# Mutating a nanobody against ribonuclease VapC

The target was the bacterial ribonuclease VapC: MILDTNALSAFVDGDVAVGDILRRESRAALPVIVLGEFRYGIAMSRHRSDYEGWLERHLPAFDILTVTEDTAVVYAALRVALKKAAQPIPANDAWIAALALEHRLPVLSRDEHFDVVRGVRRRGW

The starting binder was a nanobody of 114 residues: QVQLVETGGGLVQPGGSLRLSCTASGFDFSGVNMTWYRQAPGKQRELVAVITFLESRTNYTDSVRGRFTISRDNTKNMVYLQMNSLKPEDTAVYYCNVQFSRSWGQGTQVTVSS

The two are predicted to dock like this:
């Protein structure tokens, strides 16, 4: 199960539905793009150090997915397909979708942008 | 190693109350979200309540919202579950845990029956 940024934020904030979904999963994965977005989102928070402490304690439980040359091949193909279909999505969502296709993992997200990407399985909550 | 000891379960009539306690050790208690789960006979374990490390915000599954209250004491490394207006459907073994922990305590049995 790949978490996008809204799923990670909900998990950190104690969302019961996200917590229950992840408890049932054998693997939880975080794209490095999601970590970047999350750290950006907390950077100006008065609670920044508390959130960074949470990450330090919990990151070892996640598989961190990095972007590689293999990811770039998948990304280019899906971006061309979306352009031809006139269904562009934000670049960071496209990178997350490429990792989902590459690793054959579903995406835990409330963002319907993933629904237009052929072969990506999205789980809401 | 995470260690969790649940106490305070028992037999109670419908509409009654119980307070569960959880003693936790082997991790930085104040820096993690703490949870209560329950498992009824023949069912999967389900998440009941969460209390966050930041500002002790609480979240509940719909079936217990308004009847159960999770709380924590970081000075004693304890988590509590106050259960009010108990119903027969609340009958289960109750467990506390930390997110992503693979270690479970023995739990504490709650039985709601007339």
């Amino acid at each position: 199960m790949i978490l996008d940024t809204n799923a990670l934020s909900a998990f950190v904030d104690g969302d019961v539905a996200v917590g229950d979904i992840l408890r049932r999963e054998s693997r939880a994965a975080l794209p490095v793009i999601v970590l970047g977005e999350f750290r950006y989102g907390i950077a100006m928070s008065r609670h920044r150090s508390d959130y960074e402490g949470w990450l330090e304690r919990h990151l070892p439980a996640f598989d961190i997915l990095t972007v590689t040359e293999d990811t770039a091949v998948v990304y280019a193909a899906l971006r061309v397909a979306l352009k031809k279909a006139a269904q562009p999505i934000p670049a960071n969502d496209a990178w997350i979708a490429a990792l989902a296709l590459e690793h054959r993992l579903p995406v835990l997200s409330r963002d319907e942008h993933f629904d237009v990407v052929r072969g990506v399985r999205r789980r809401g909550w | 190693q995470v260690q969790l000891v649940e106490t305070g379960g028992g037999l109670v009539q419908p509409g009654g109350s119980l307070r569960l306690s959880c003693t936790a050790s082997g991790f930085d208690f104040s820096g993690v979200n703490m949870t209560w789960y329950r498992q009824a006979p023949g069912k999967q374990r389900e998440l009941v309540a969460v209390i966050t490390f930041l500002e002790s915000r609480t979240n509940y599954t719909d079936s217990v919202r308004g009847r159960f209250t999770i709380s924590r004491d970081n000075t004693k490394n304890m988590v509590y579950l106050q259960m009010n207006s108990l119903k027969p459907e609340d009958t289960a073994v109750y467990y506390c845990n930390v997110q992503f922990s693979r270690s479970w305590g023995q739990g504490t049995q709650v039985t709601v029956s007339s």

The site on VapC was mostly helical. One stretch ran from F11 to R24 and included a short loop at G14 and D15. Another ran from loop residues R46 and H47 into a helix carrying D50, Y51, W54, R57 and H58.

Every structure and binding outcome described here was computed, not measured. Residues are numbered sequentially along each chain, without an antibody numbering scheme. Each variant was built on the template, the best design so far, and its mutations were carried forward only where stated.

## 1. F53E

Binder F53, in CDR2, rested against target D50 and W54. The prediction classed F53E as strongly affinity-reducing. No reliable pose emerged, plausibly because the mutation removed an aromatic surface and put a negative charge beside an aspartate.

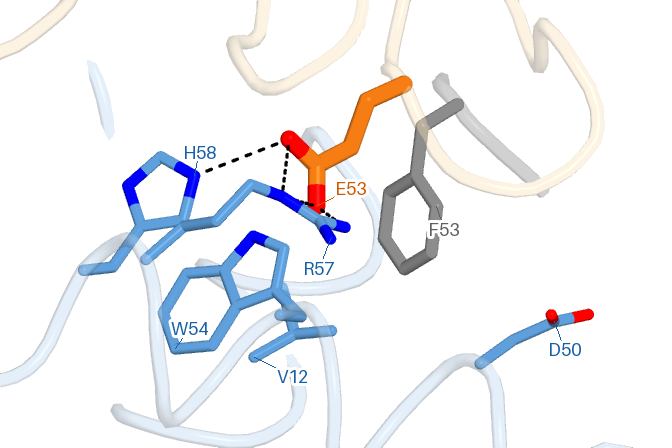
F53E, with the old side chain in gray, the new one in orange and target residues including D50 and W54 in blue. Here and below, any dashes link polar atoms that lie close in one sampled model; a bond that most other predictions lack is treated as absent in the text.

## 2. V32P, T52N and Q99F

Binder V32 touched target H58, T52 touched target D13, and Q99 lay against target F11 and hydrogen-bonded to its backbone. With these mutations, the binder ended up with far worse predicted binding. It could not be placed with confidence. Proline may have distorted CDR1, and a phenylalanine side chain cannot make glutamine's hydrogen bond, but the effects were inseparable.

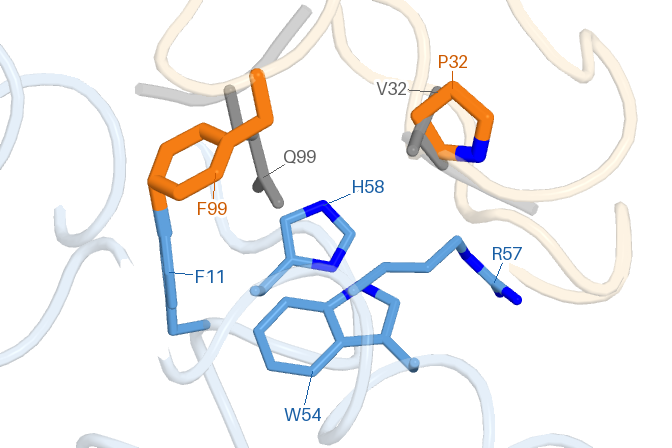
Q99F and V32P with target F11, W54, R57 and H58.

## 3. G31Q, F53P and E55K

Binder G31 made a backbone hydrogen bond to target R57, and F53 met target D50 and W54. Binder E55 formed a salt bridge with target R46 and a hydrogen bond with target H47. In silico, the combination lowered affinity sharply. There was no dependable pose, and both the lost ring and the charge reversal near an arginine were plausible causes.

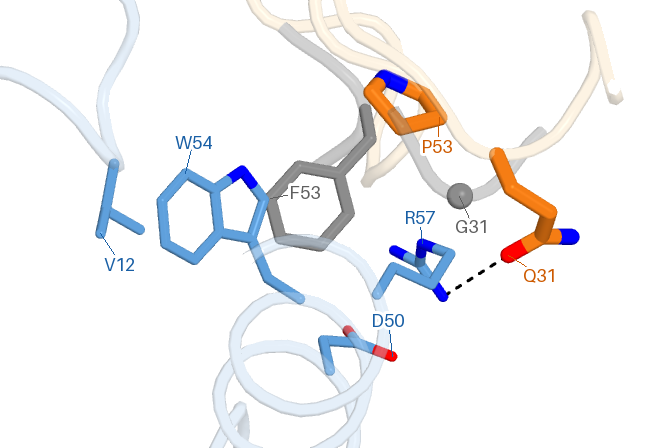
G31Q and F53P with target V12, D50, W54 and R57.

## 4. G31K

Binder G31, in CDR1, held target R57 through its backbone. G31K was classed as roughly affinity-neutral in the prediction. The lysine formed a salt bridge with target D50 and touched target G53 instead. Target R57 gained contact with binder V32 but lost its salt bridge to binder D28, so gains and losses may have cancelled.

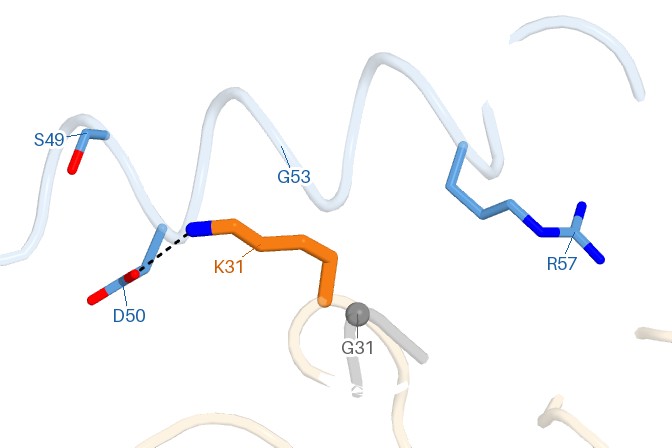
G31K with target S49, D50, G53 and R57.

## 5. N59F and F100Y

Binder N59 hydrogen-bonded to the backbone of target D13 and G14, while F100 sat among target F11, L22, A28, A61 and F62. As for this pair, modelled binding ended up far worse. No convincing pose was found. Losing the asparagine's hydrogen bonds or pushing a hydroxyl into a greasy patch could each have contributed.

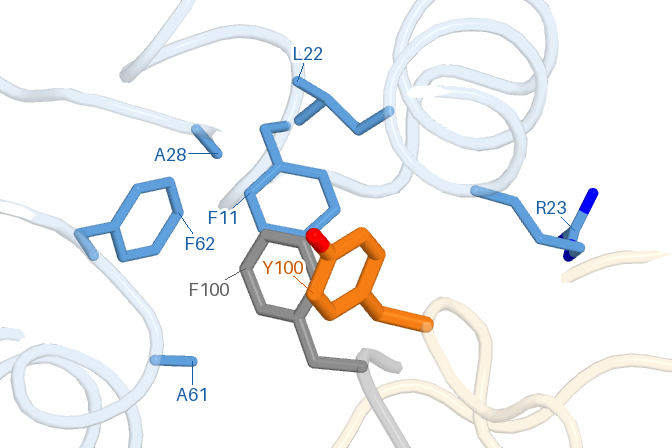
F100Y with target F11, L22, A28, A61 and F62.

## 6. G31K and V32W

Binder G31 bonded to target R57 through its backbone, and V32 touched target H58. In silico, these mutations raised affinity greatly, and the variant became the template.

Binder W32 lay against both target R57 and H58. Binder K31 kept the backbone bond and also leaned on target R57, whose salt bridge to binder D28 was lost. Since G31K alone had been neutral, the tryptophan probably drove the gain, perhaps with the lysine's help. A broad indole ring suits the flat faces of arginine and histidine.

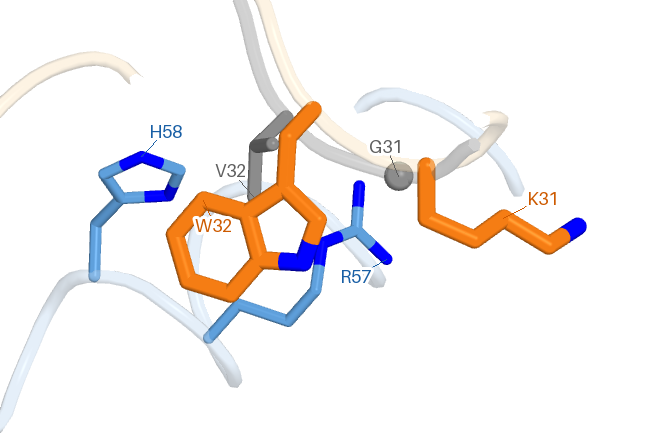
V32W and G31K with target R57 and H58.

## 7. L54V

Binder L54 nestled against target H47, D50 and Y51. The prediction classed L54V as affinity-enhancing, and it joined the template. Valine touched the same residues, so the contacts did not explain the gain. Its shorter, beta-branched side chain may have fitted more easily or steadied CDR2.

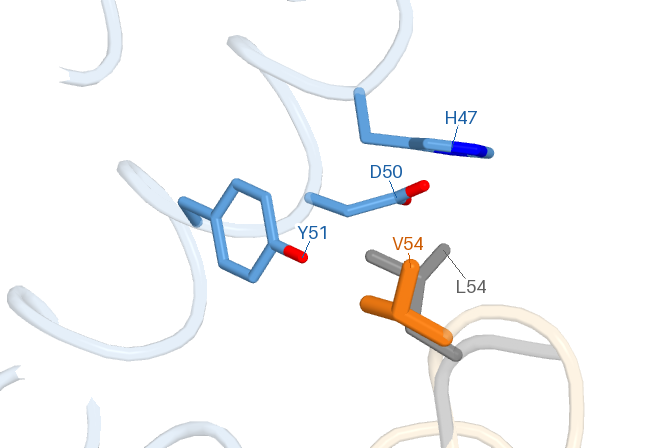
L54V with target H47, D50 and Y51.

## 8. V50L, F53G and N59R

Binder V50 touched target G14, F53 met target D50 and W54, and N59 bonded to the backbone of target D13 and G14. The mutated binder ended up binding far worse in the prediction. Its pose was uncertain. Extra bulk at the target loop, the missing ring, or both may have been responsible.

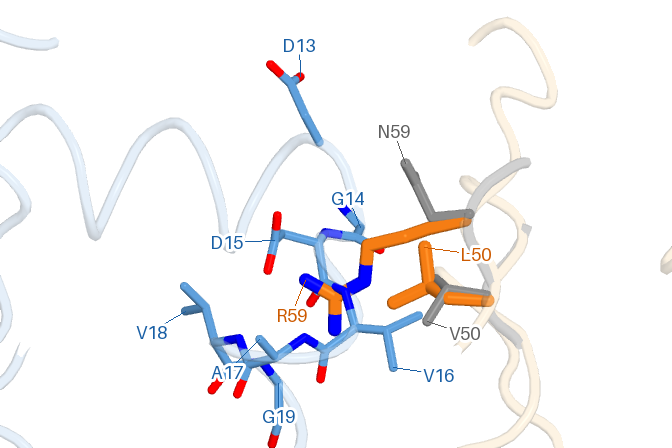
N59R and V50L, laid onto the earlier design's pose, with target D13 through G19.

## 9. N59K

Binder N59 lay against target G14 and hydrogen-bonded to the backbone there and at D13. In silico, N59K lowered affinity substantially. Lysine still touched both residues but made neither bond. Elsewhere, binder L47 lost a backbone hydrogen bond to target D20 and F100 left target L22, while binder S101 gained a backbone bond to target R23. A short amide apparently matched this backbone better than a long, flexible amine.

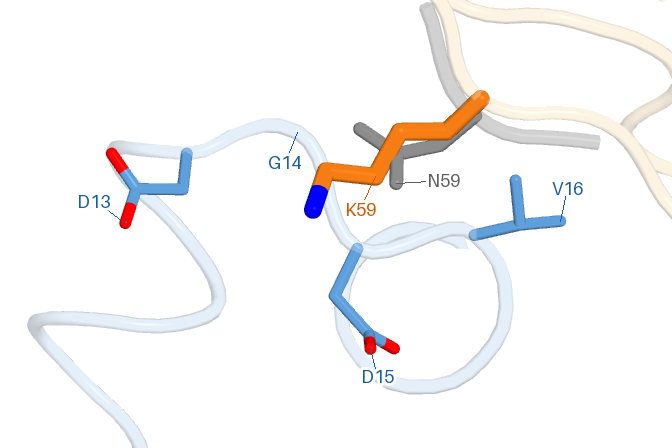
N59K with target D13, G14, D15 and V16.

## 10. V50S and T52V

Binder V50 and T52 rested on target G14 and D13, respectively. As for these mutations, computed binding ended up far weaker. The serine hydrogen-bonded to the backbone of target G14 and the new valine still touched target D13, but binder L47 lost its bond to target D20. Swapping polar and nonpolar character at these positions may have cost more than the new bond repaid.

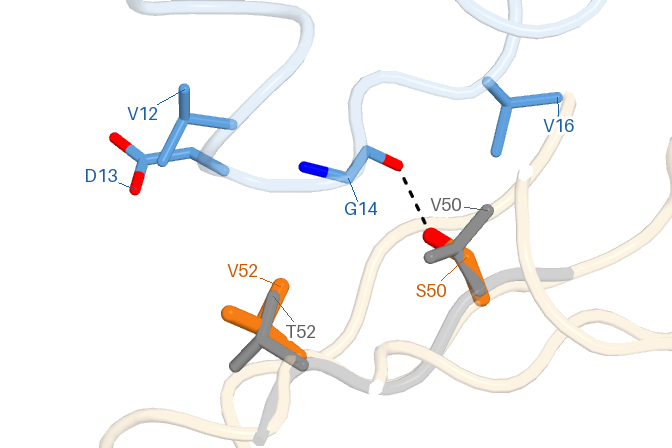
T52V and V50S with target V12, D13, G14 and V16.

## 11. F53W

The ring of binder F53 lay against target D50 and W54. F53W was classed as strongly affinity-reducing by the prediction. No trustworthy pose remained, suggesting that being aromatic was not enough and that the larger ring did not fit.

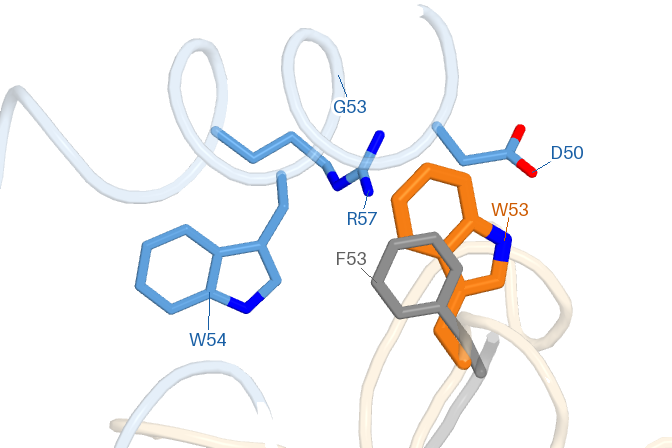
F53W with target D50, G53, W54 and R57.

## 12. F53N

This variant also replaced the binder ring beside target D50 and W54. With F53N, the binder ended up with much poorer predicted binding. Asparagine only grazed target W54 and R57. Binder N33 lost its bond to the backbone of target V12, and binder E55 traded target R46 and H47 for Y51. Although other contacts appeared, the ring seemed to have been seating its neighbors.

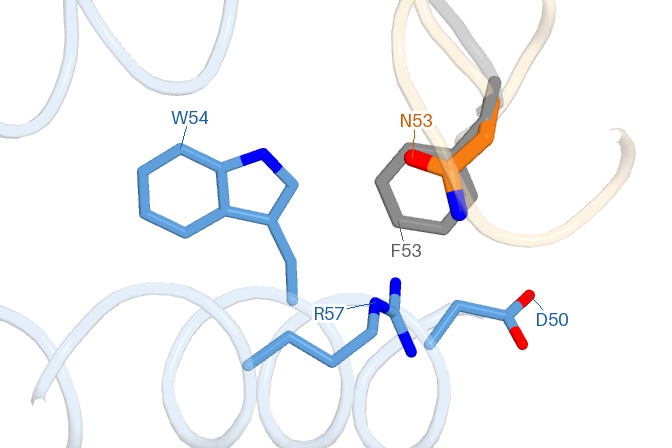
F53N with target D50, W54 and R57.

## 13. W32S and V50F

Binder W32 covered target R57 and H58, and V50 sat against target G14. In silico, the pair lowered affinity steeply. The binder had no reliable placement. Serine gave up a broad packing surface and phenylalanine may have crowded the target loop, though neither mutation was tested alone.

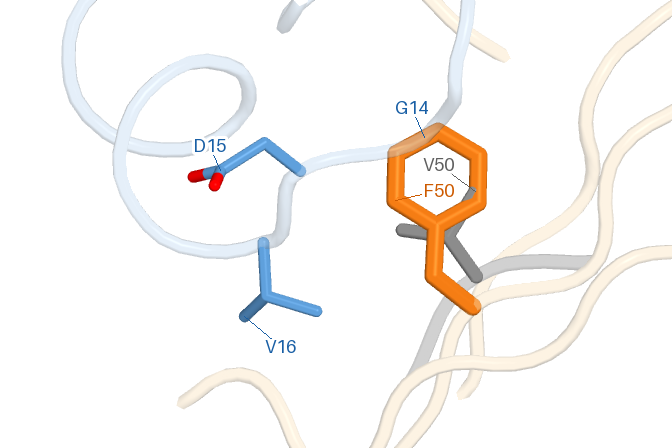
V50F with target G14, D15 and V16.

## 14. R57G and R102Y

The binder's own R57 formed a salt bridge with target D13 and a hydrogen bond with target Y51. Binder R102 bonded to the backbone of target E25. The predicted classification was affinity-reducing. Neither replacement kept a lasting contact, and binder F100 slipped off target L22. The loss of either arginine's polar bonds could have mattered.

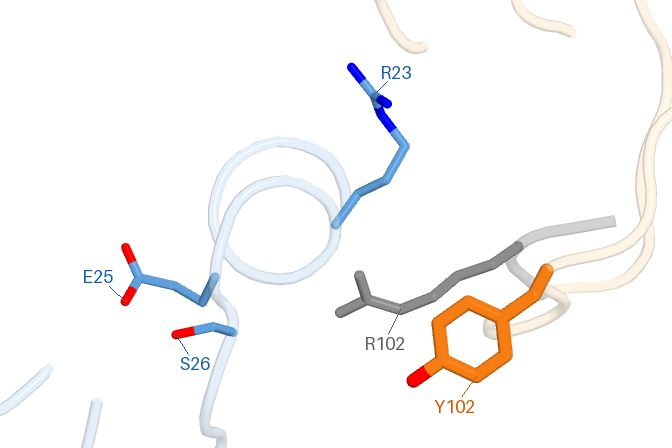
R102Y with target R23, E25 and S26.

## 15. K31H

Binder K31 made a backbone hydrogen bond to target R57. As for K31H, modelled binding ended up far worse. Histidine touched that arginine without the bond, binder L47 lost its bond to target D20, and binder F100 left target L22. Variant 4 had shed the position 31 bond harmlessly, so a wider shift in seating may have been the cause.

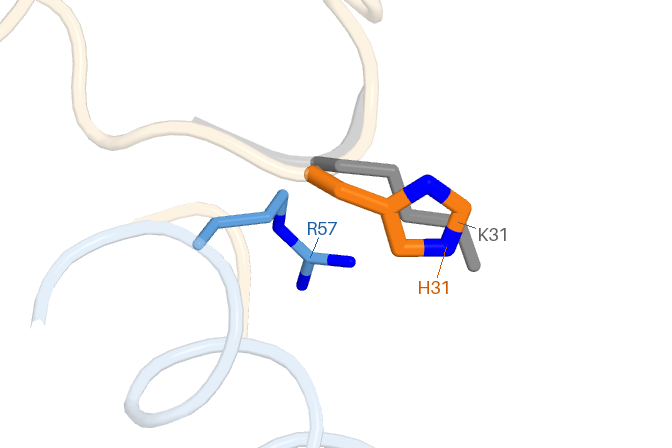
K31H with target R57.

## 16. R57V, Q99L and R102H

Binder R57 engaged target D13 and Y51, while Q99 and R102 bonded to the target backbone at F11 and E25, respectively. In silico, these mutations lowered affinity by a wide margin. Leucine still touched target F11 but without a hydrogen bond, and the other two made no stable contact. The combined loss of polar bonds was the likely reason.

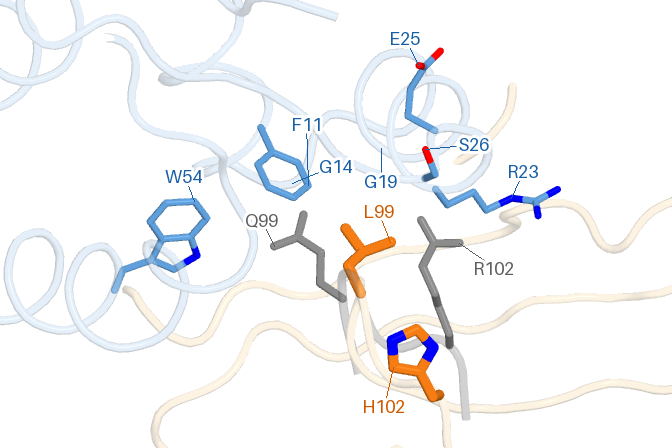
Q99L and R102H with target residues including F11, E25 and W54.

## 17. K31R, F53Y and R102Q

Binder K31 bonded to target R57, F53 rested on target D50 and W54, and R102 reached the backbone of target E25. The prediction classed the variant as affinity-reducing.

Tyrosine stayed against target W54 and hydrogen-bonded to target R57 and the backbone of D50 and W54. Binder R31 kept its backbone bond but brought positive charge close to target R57, and binder Q102 had no steady partner. Repulsion or the lost contact may have outweighed the new bonds, though tyrosine's own effect remained unknown.

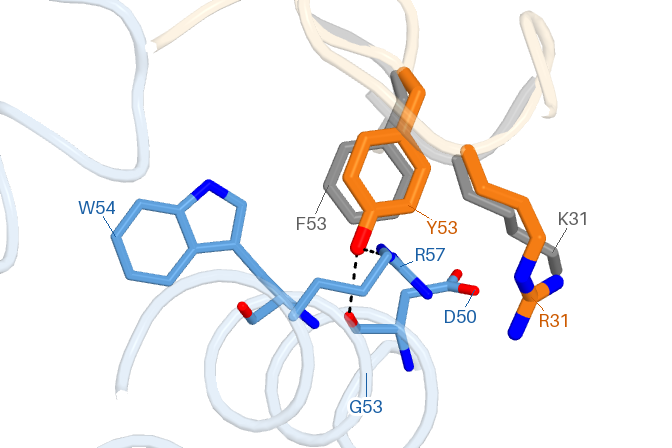
F53Y and K31R with target D50, G53, W54 and R57.

## 18. T52R

Binder T52 sat against target D13. With T52R, the binder ended up with far weaker computed binding. No credible pose was obtained. Arginine can pair with aspartate, but there was probably too little room for it here.

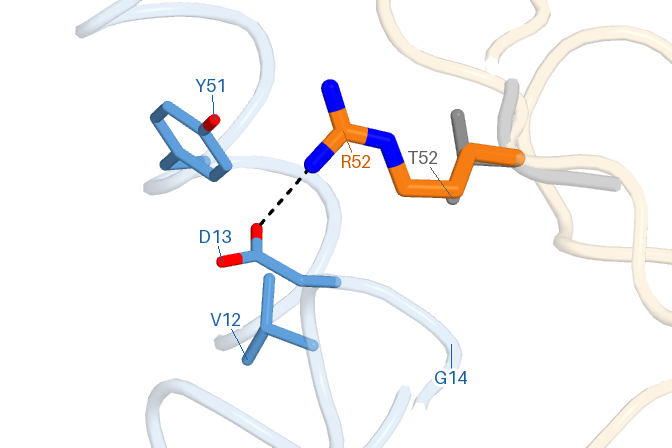
T52R with target V12, D13, G14 and Y51.

## 19. T58A, F100G and S101G

Binder T58 and S101 had no steady target contact, whereas F100 touched target F11, L22, A61 and F62. In silico, the combination raised affinity, and it became the template.

None of the new residues held the target, but binder Q99 gained a hydrogen bond to target W54. The glycines may have let CDR3 relax into that arrangement, although no single mutation could be credited. The phenylalanine's hydrophobic contacts appeared dispensable in this setting.

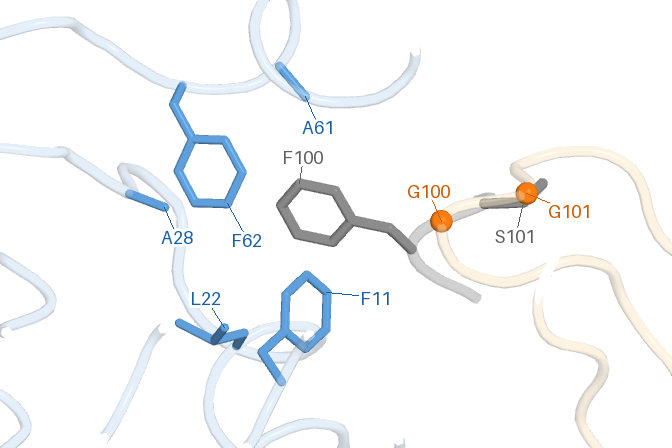
F100G and S101G with target F11, L22, A28, A61 and F62.

## The final design

Variant 19 was the best overall. It carried G31K, V32W, L54V, T58A, F100G and S101G, had a confidently modelled interface, and was predicted to bind far better than the start.

Its sequence was: QVQLVETGGGLVQPGGSLRLSCTASGFDFSKWNMTWYRQAPGKQRELVAVITFVESRANYTDSVRGRFTISRDNTKNMVYLQMNSLKPEDTAVYYCNVQGGRSWGQGTQVTVSS

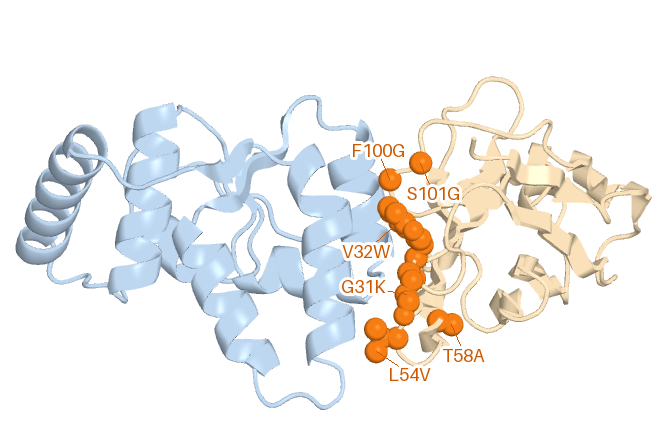
The final complex, with the target in pale blue, the binder in pale orange and side chains that differ from the start as orange spheres.

## What VapC wants from a binder

Along the target stretch from H47 to H58, the predictions favored carefully sized packing groups on the binder: tryptophan at 32, phenylalanine at 53 and valine at 54. Lysine at 31 and glutamate at 55 flanked them, the latter pairing with target R46.

Around target F11 to G14, they favored binder amides that bonded to the backbone, namely N33, N59 and Q99, with the most direct evidence for N59. Compact binder residues V50 and T52 sat alongside. Framework residues Y37, Q44, R45 and L47 met the target between V16 and R24 but, like N33, were never varied. Glycines at binder 100 and 101 were favored together with alanine at 58.

The predictions argued against glutamate, asparagine or tryptophan at binder 53, histidine at 31, arginine at 52 and lysine at 59, and against replacing binder R57 and R102 together. Overall, they favored close fit and well-placed backbone hydrogen bonds over simply adding bulk or charge.